The target is Fucolectin-5-like from Hydra vulgaris, possibly a single domain of it.

Target sequence: IGPLCENKTPCGNLYCRDVCSTDALVHKYQCLVNIDISRDATPSLSSTYSALFASIYAIDGDLTTLAHSRFEHQSWFKLDLHYVYQIMQIVIFNRVSCCQERMNGNLLIVSVSDEYLNVPEIATLTSDLKQTFTGLFIGRYVFLVQLSDNPLQLAEINVFA

Starting minibinder sequence: GEAERKAKAKEVQDIMDESAERHAKTKNPKEKEFLLKLVLLIGDLADQTGKPIDKQEEEDSDKILKAIAEYVAAFEKSQ

Modelled complex:
């Protein structure tokens, strides 16, 4: 019996977006939500520094590329997951080639709506090359928000739900 | 002077923009990888100054232009 919520099993061969709300009570089966759902998400940036620094480079699996905004006040990165998920882990990879300090102090926000204003952050980021946030975060949108006039930069984001 | 600074900063910006445009059009995988890495190199060097490309000092634009020339030369030798 698989970990996905399907008619054949509570979690079948597809991962459960609604935590396996089948006739067997989804919580009994503890569907293994260990799939990176960022691959099917739609990324965007408040602005794009250059075409080869576009938001898609944050979910391309290549840590040598990056999403990079322009120099502007309060730039942001948004990942639209298309559904509300119970997110269990978010992994943030910083730019490896330079300028890691630009990520320090950025806000990580998970929201049910297409808005980050007045949504409490789940974390404040550091300049580390890799940061992992484990918890139970309910939302559809994952935002990173740069609070300074420095560009927002992000090599990769993985979202496990 | 200021005219010279702007001209060199524009030259860097133009190379980055043209490289990104060529990257989108080329079907040659080696050229595509070369252009991506060239744009990343330019971005790295410019970002290390803390200024947008169009605001670079002449000396920094010169360093970027020199790095571009060296990278292109190395790629051409590897063909």
């Amino acid at each position: 019996i698989g970990p996905l919520c399907e008619n054949k099993t509570p979690c079948g061969n597809l991962y459960c977006r609604d935590v396996c709300s089948t006739d067997a009570l989804v919580h009994k089966y503890q569907c293994l939500v260990n799939i990176d759902i960022s691959r099917d998400a739609t990324p965007s940036l408040s602005s794009t520094y250059s075409a080869l620094f576009a938001s898609i480079y944050a979910i391309d699996g290549d840590l040598t590329t990056l999403a990079h905004s322009r120099f502007e006040h309060q730039s942001w990165f948004k990942l639209d997951l298309h559904y509300v998920y119970q997110i269990m882990q978010i992994v943030i990879f910083n730019r490896v080639s330079c300028c890691q300090e630009r990520m320090n102090g950025n806000l990580l926000i998970v929201s049910v709506s297409d808005e980050y204003l007045n949504v409490p952050e789940i974390a404040t980021l550091t300049s580390d090359l890799k940061q992992t946030f484990t918890g139970l975060f309910i939302g559809r949108y994952v935002f990173l928000v740069q609070l300074s006039d420095n560009p927002l930069q992000l090599a990769e984001i993985n979202v496990f739900a | 002077g200021e005219a010279e600074r702007k001209a060199k900063a524009k030259e860097v910006q133009d190379i980055m923009d043209e490289s990104a445009e060529r990257h989108a059009k080329t079907k040659n995988p080696k050229e595509k990888e070369f252009l991506l890495k060239l744009v990343l190199l330019i971005g790295d060097l410019a970002d290390q100054t803390g200024k947008p490309i169009d605001k670079q000092e002449e000396e920094d634009s010169d360093k970027i232009l020199k790095a571009i020339a060296e990278y292109v030369a190395a790629f051409e030798k590897s063909q």

All structures and binding effects here are computed estimates that only experiments could confirm.

The first variant is D44->E + D47->E, both in the binder's second helix. D44 forms a salt bridge with target R95 and a hydrogen bond to S97, while D47 pairs with target R95 and R102 and hydrogen bonds to H68. The variant ranks far worse than the start and has no reliable bound pose. Both charges are preserved, so the extra length probably misplaces one or both carboxylates.

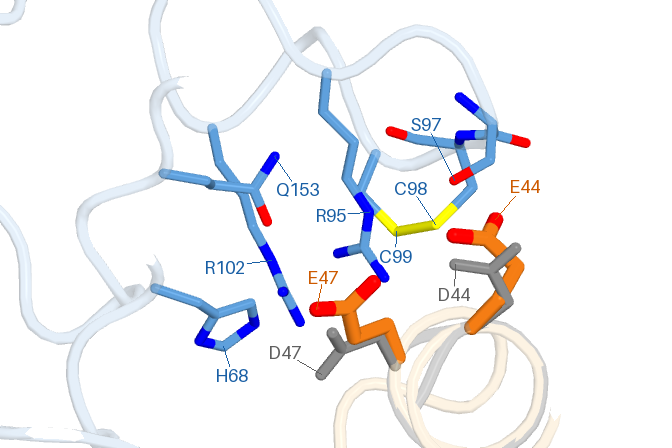
D44->E + D47->E laid onto the earlier pose near target H68, R95, S97 and R102, with old side chains gray, new ones orange and target residues blue. Dashes in these pictures mark polar contacts in a single prediction; only those that persist from model to model count as bonds in the text.

V39->Y changes a second-helix residue that rests against target L52 and F53. Predicted binding is greatly reduced, and the model cannot place the binder with confidence. A tyrosine is likely too large for the space valine fills.

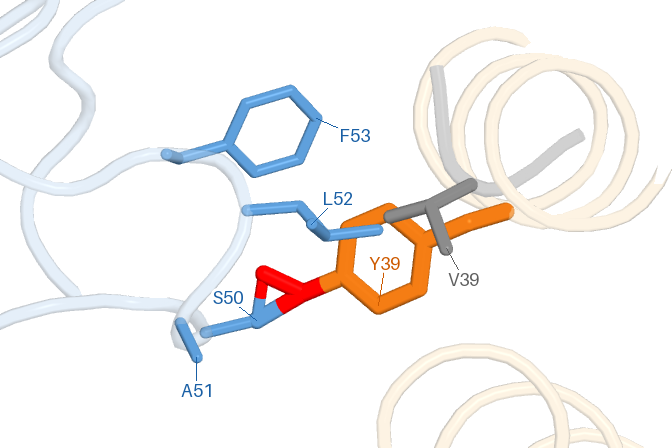
V39->Y beside target L52 and F53.

In M16->F + D44->G, the first-helix methionine only grazes target S50 and F53, and the aspartate holds target R95 and S97. This is a much poorer predicted binder, with no dependable pose. Glycine gives up the salt bridge and tends to weaken helices, though the phenylalanine may share the blame.

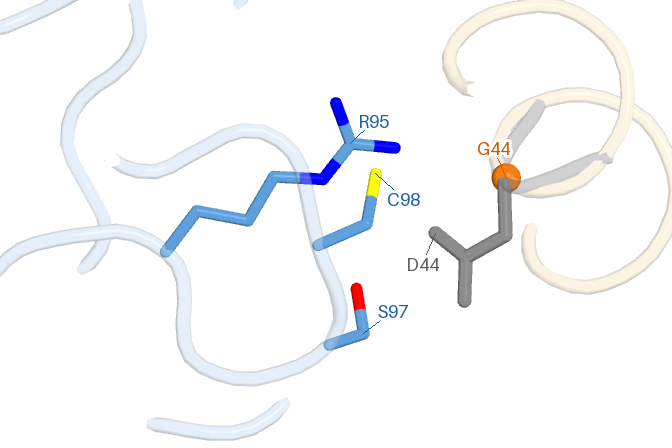
D44->G laid onto the earlier pose near target R95, S97 and C98.

V39->G + D47->Y + G50->I + P52->R reaches from the second helix into the following loop. V39 contacts target L52 and F53, and D47 binds target H68, R95 and R102. Binder G50 brushes target F71 and R102, and binder P52 lies against that same F71. The variant ranks far worse and yields no credible complex. Losing both a hydrophobic contact and the arginine-binding carboxylate could explain this, but the four effects cannot be separated.

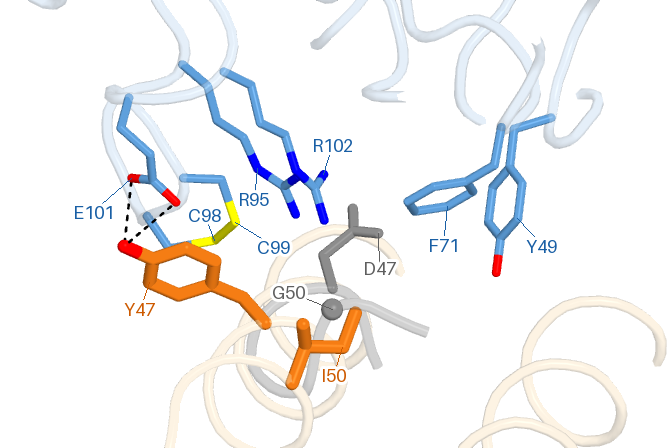
D47->Y and G50->I near target Y49, F71, R95 and R102.

L40->V + I53->M alters a second-helix leucine that leans on target F53 and a loop isoleucine that just reaches target Y49. It is predicted to bind much more weakly, and its placement is uncertain. The shorter, beta-branched valine may fall short of the phenyl ring, although the methionine could also contribute.

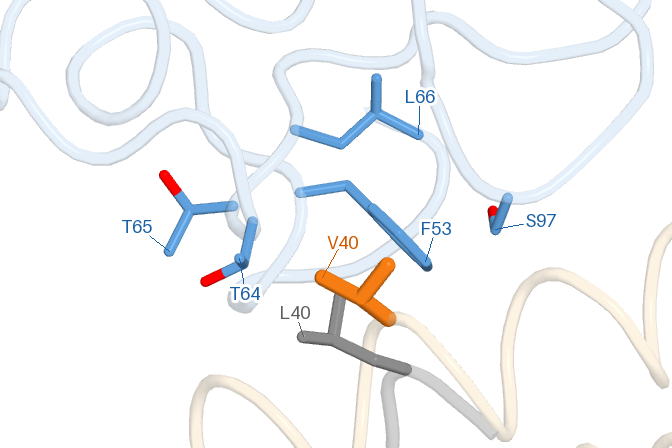
L40->V near target F53, T65 and L66.

A20->H replaces a first-helix alanine that sits against target L52. The result is a far poorer predicted binder without a settled pose. A rigid imidazole ring may fit badly this close to the target loop.

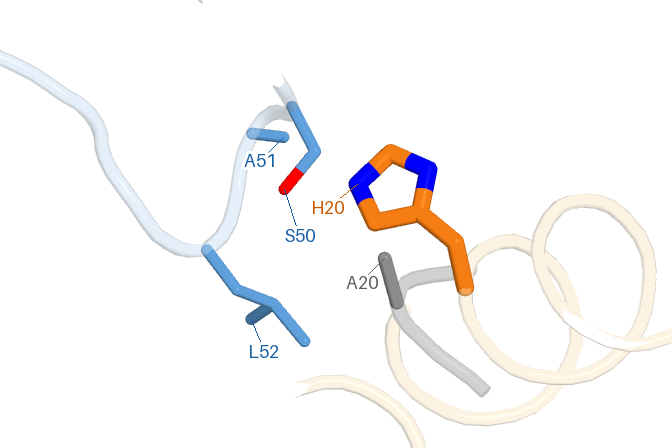
A20->H beside target S50, A51 and L52.

E18->K + L36->M pairs a first-helix position that has no lasting target contact with a second-helix leucine touching target L52 and T65. Predicted binding is improved, and this becomes the best design so far, with both swaps carried forward. M36 keeps both contacts and adds target Y57, while K18 stays out of the interface. The longer, flexible methionine is the likelier cause, though it is not tested alone.

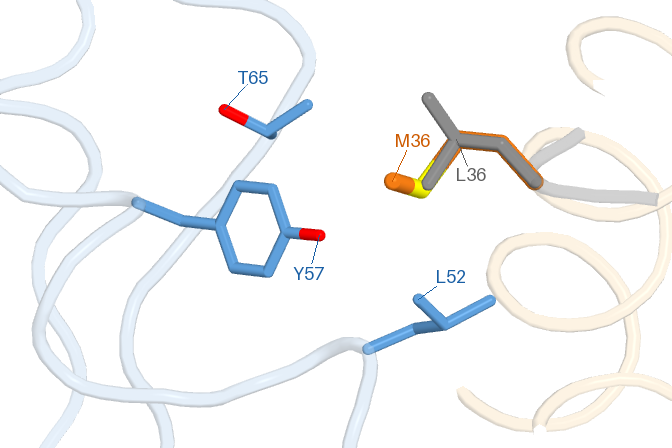
L36->M among target L52, Y57 and T65.

In K10->E + H23->Y + L40->I + S61->L, first-helix H23 touches target L52 and L40 touches target F53, whereas K10 and third-helix S61 make no steady contact. The variant ranks far below the best design so far, with no trustworthy pose. Like the earlier valine, isoleucine puts a beta branch at position 40, which may spoil the packing, but any of the swaps could be responsible.

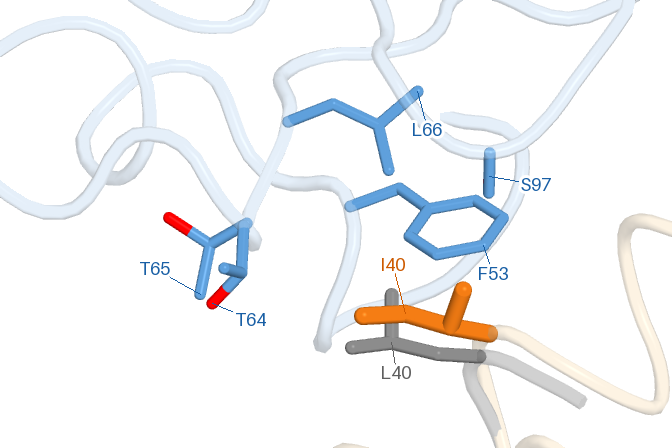
L40->I near target F53, T65 and L66.

A20->E returns to the alanine against target L52. Predicted binding is sharply reduced. E20 still touches L52 and gains a hydrogen bond to target S50, but binder V39 loses its contact with target F53. In this sequence, the new bond may come at the cost of hydrophobic packing nearby.

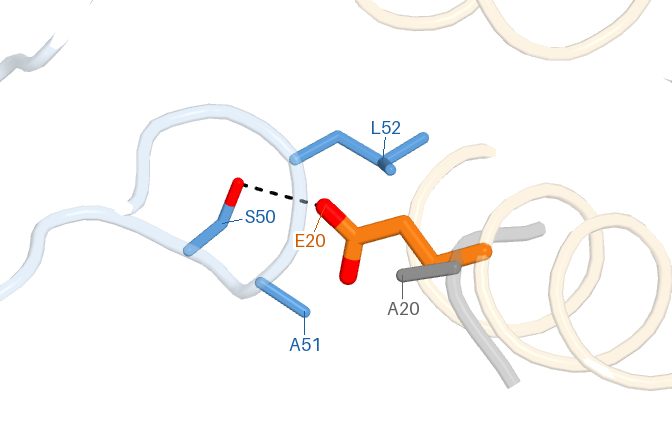
A20->E beside target S50, A51 and L52.

Q56->I changes a binder loop residue with no persistent target contact. It ranks better and is kept in the best design so far. I56 does not engage the target either, so the contacts do not explain the gain.

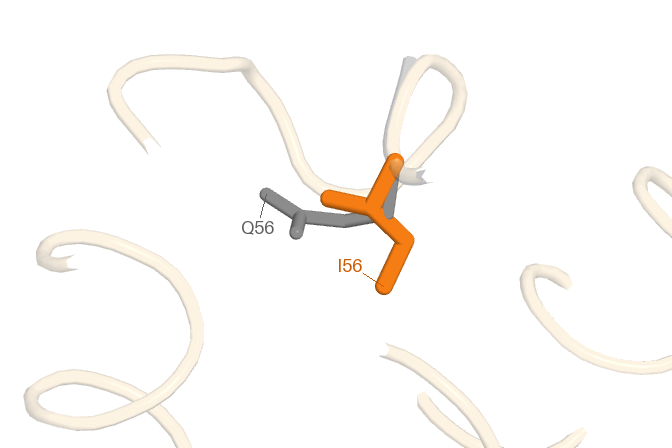
Q56->I, with no target residue close enough to be drawn.

G43->W + D44->W involves neighbors in the second helix. G43 lightly touches target Y49, F53 and R95, and D44 bonds to target R95 and S97. The variant is predicted to bind far more weakly, and no convincing pose emerges. Two indole rings probably crowd a place where the helix runs close to the target, and the salt bridge can no longer form.

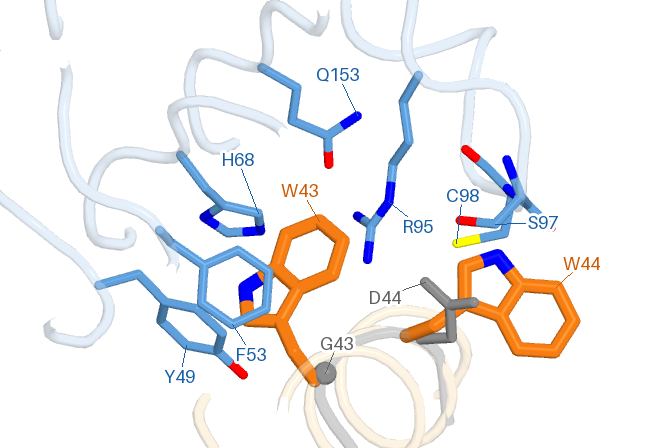
G43->W + D44->W laid onto the earlier pose near target Y49, F53, R95 and S97.

M16->A + D44->Y replaces the methionine, which now rests on target S50, and the aspartate that links to target R95 and S97. It ranks much worse, with no reliable pose. Tyrosine cannot supply the charge that arginine favors, and alanine probably gives up some packing too.

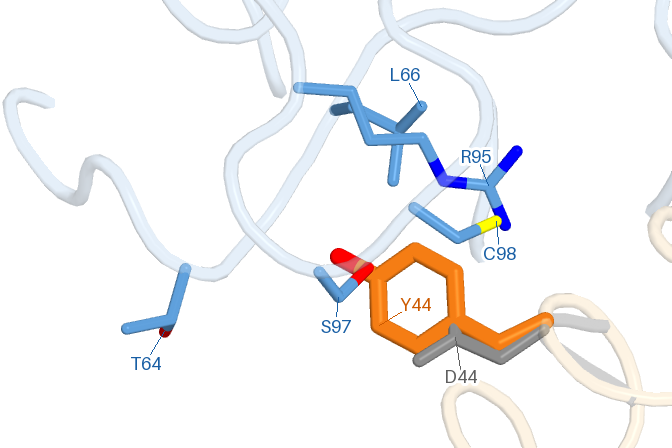
D44->Y laid onto the earlier pose near target L66, R95 and S97.

V39->I + L40->Y + G43->K + Y71->F mainly affects the second helix. V39 contacts target L52 and F53, L40 contacts F53, and G43 skims target Y49, F53 and R95. Binder Y71, in the third helix, makes no steady contact. This is a far poorer predicted binder that the model cannot confidently dock. Added bulk around target F53 is a plausible cause, as is a positive lysine near R95.

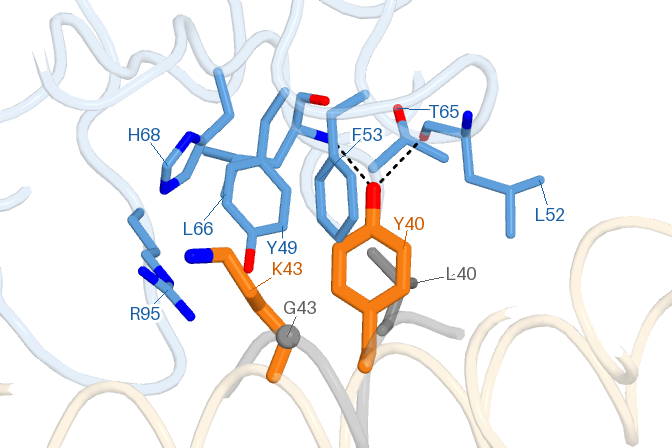
L40->Y and G43->K near target Y49, F53 and R95.

M16->K + L40->Y + D44->S + I53->F changes four contacting residues. M16 meets target S50, L40 meets target F53, D44 binds target R95 and S97, and binder I53 now lies against target Y49. Predicted binding is heavily reduced and the pose is unresolved. Serine can hydrogen bond but cannot replace a salt bridge, and tyrosine may again be too bulky at position 40.

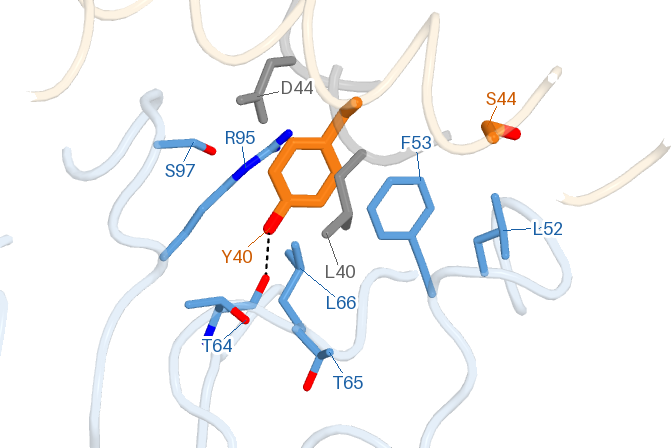
L40->Y and D44->S near target F53, R95 and S97.

In H23->Y + T26->S + V39->I + P52->A, both H23 and V39 touch target L52, and V39 also touches target F53. Binder P52 rests on target F71, while T26, in a loop, has no regular contact. The variant ranks far worse and gives no dependable complex. Larger residues around target L52 may not fit, and alanine lacks proline's ring and rigidity, but no swap is isolated.

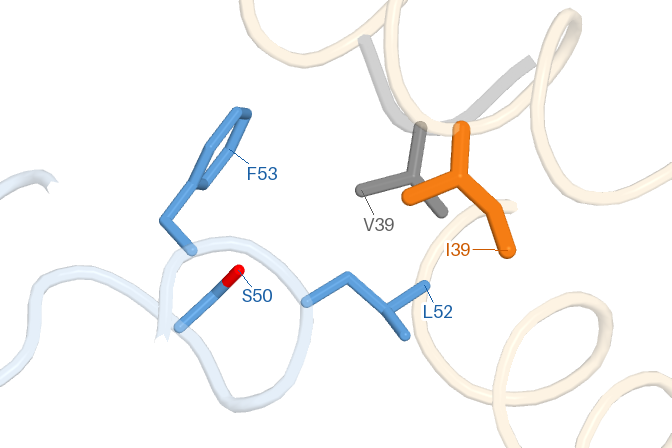
V39->I beside target S50, L52 and F53.

A20->E + T26->S combines the alanine against target L52 with the noncontacting loop threonine. Predicted binding is essentially unchanged, so neither swap is kept. E20 hydrogen bonds to target S50 and the backbone of A51 and L52, and packs against all three. S26 makes no steady contact, and binder I53 loses target Y49. The glutamate seems better seated than in its earlier test, but the contacts do not show whether I56 or S26 accounts for that.

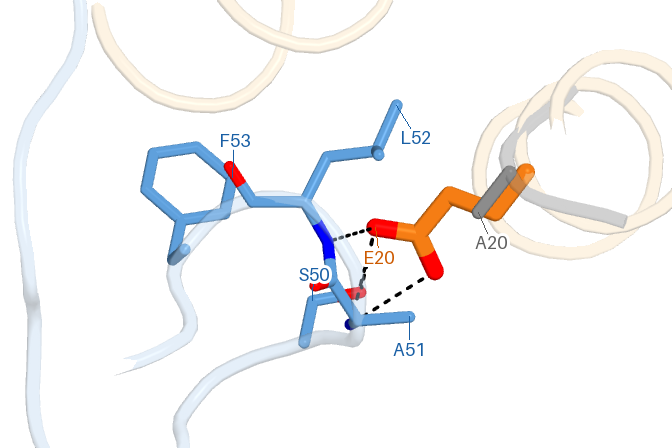
A20->E near target S50, A51, L52 and F53.

A20->E + K37->R + E57->S + Y71->K again changes the alanine on target L52, along with three binder residues without steady contacts, in the second helix, a loop and the third helix respectively. It is predicted to bind more tightly, and all four swaps enter the best design so far. E20 repeats its bonds to target S50 and the A51 and L52 backbone. R37 adds a salt bridge with target D62 and a hydrogen bond to T64, while S57 and K71 stay clear of the interface. Binder M36 loses target T65, and binder I53 loses target Y49. Since the same E20 contacts brought no net gain before, arginine's long reach and multiple hydrogen bond donors are a likely, though unisolated, explanation.

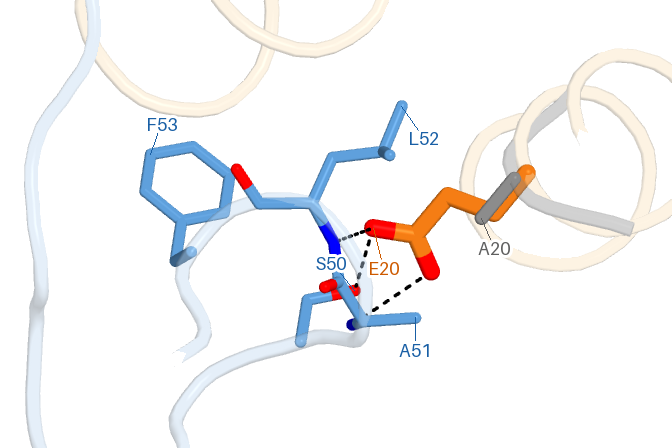
A20->E alongside target S50, A51, L52 and F53.

In M36->L + D47->K + K51->R + P52->I, M36 contacts target L52 and Y57, and D47 binds target H68, R95 and R102. In the binder's loop, K51 grazes target F71 and P52 rests on it. The variant ranks far worse, with no credible pose. Placing a positive charge where an acid paired with two arginines is the most obvious suspect.

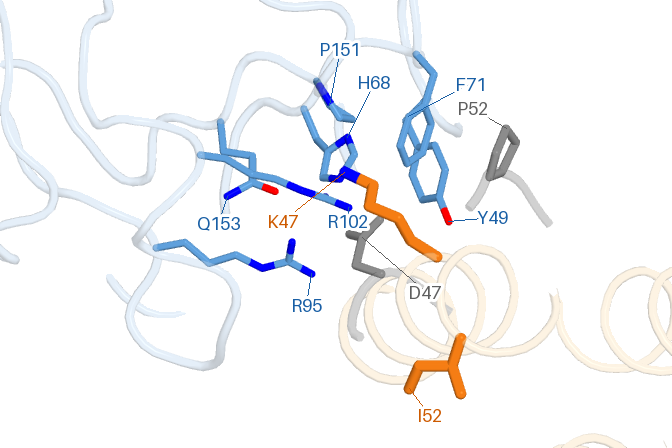
D47->K and P52->I laid onto the earlier pose near target H68, F71, R95 and R102.

The best design overall carries E18->K + A20->E + L36->M + K37->R + Q56->I + E57->S + Y71->K. It ranks far better than the start and has a confidently predicted interface.

Final sequence: GEAERKAKAKEVQDIMDKSEERHAKTKNPKEKEFLMRLVLLIGDLADQTGKPIDKISEEDSDKILKAIAEKVAAFEKSQ

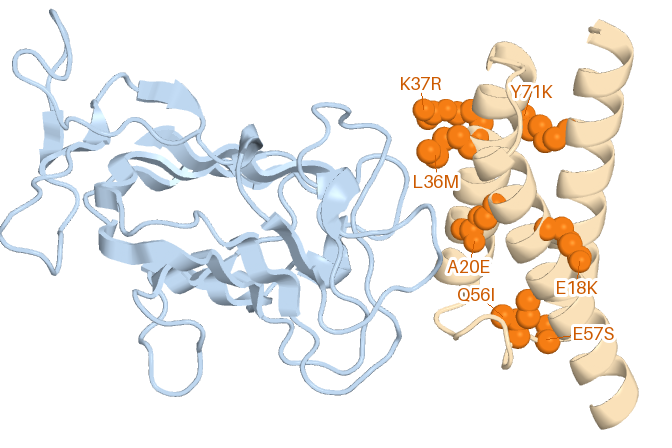
The whole final complex, with the target pale blue, the binder pale orange and side chains that differ from the start shown as orange spheres.

The predictions favor a binder that pairs short acids with the target's arginines: D44 for target R95 and S97, and D47 for target H68, R95 and R102. Every variant that alters either ranks far worse, even with glutamate, although none changes just one residue. They also favor moderate hydrophobic side chains around target L52 and F53, namely V39, L40 and a flexible M36 that reaches target Y57. Binder H23 on target L52, P52 on target F71 and the untested Q48 on target C98 round out the packing.

Polar additions appear useful at the edges, particularly R37 facing target D62 and T64. E20 can bond to the target loop from S50 to L52, but its value depends on the rest of the sequence. The predictions argue against tyrosine at binder position 39 and histidine at 20. Less directly, they disfavor aromatic or beta-branched residues at 40, bulk in place of G43, and positive charges facing target R95 and R102.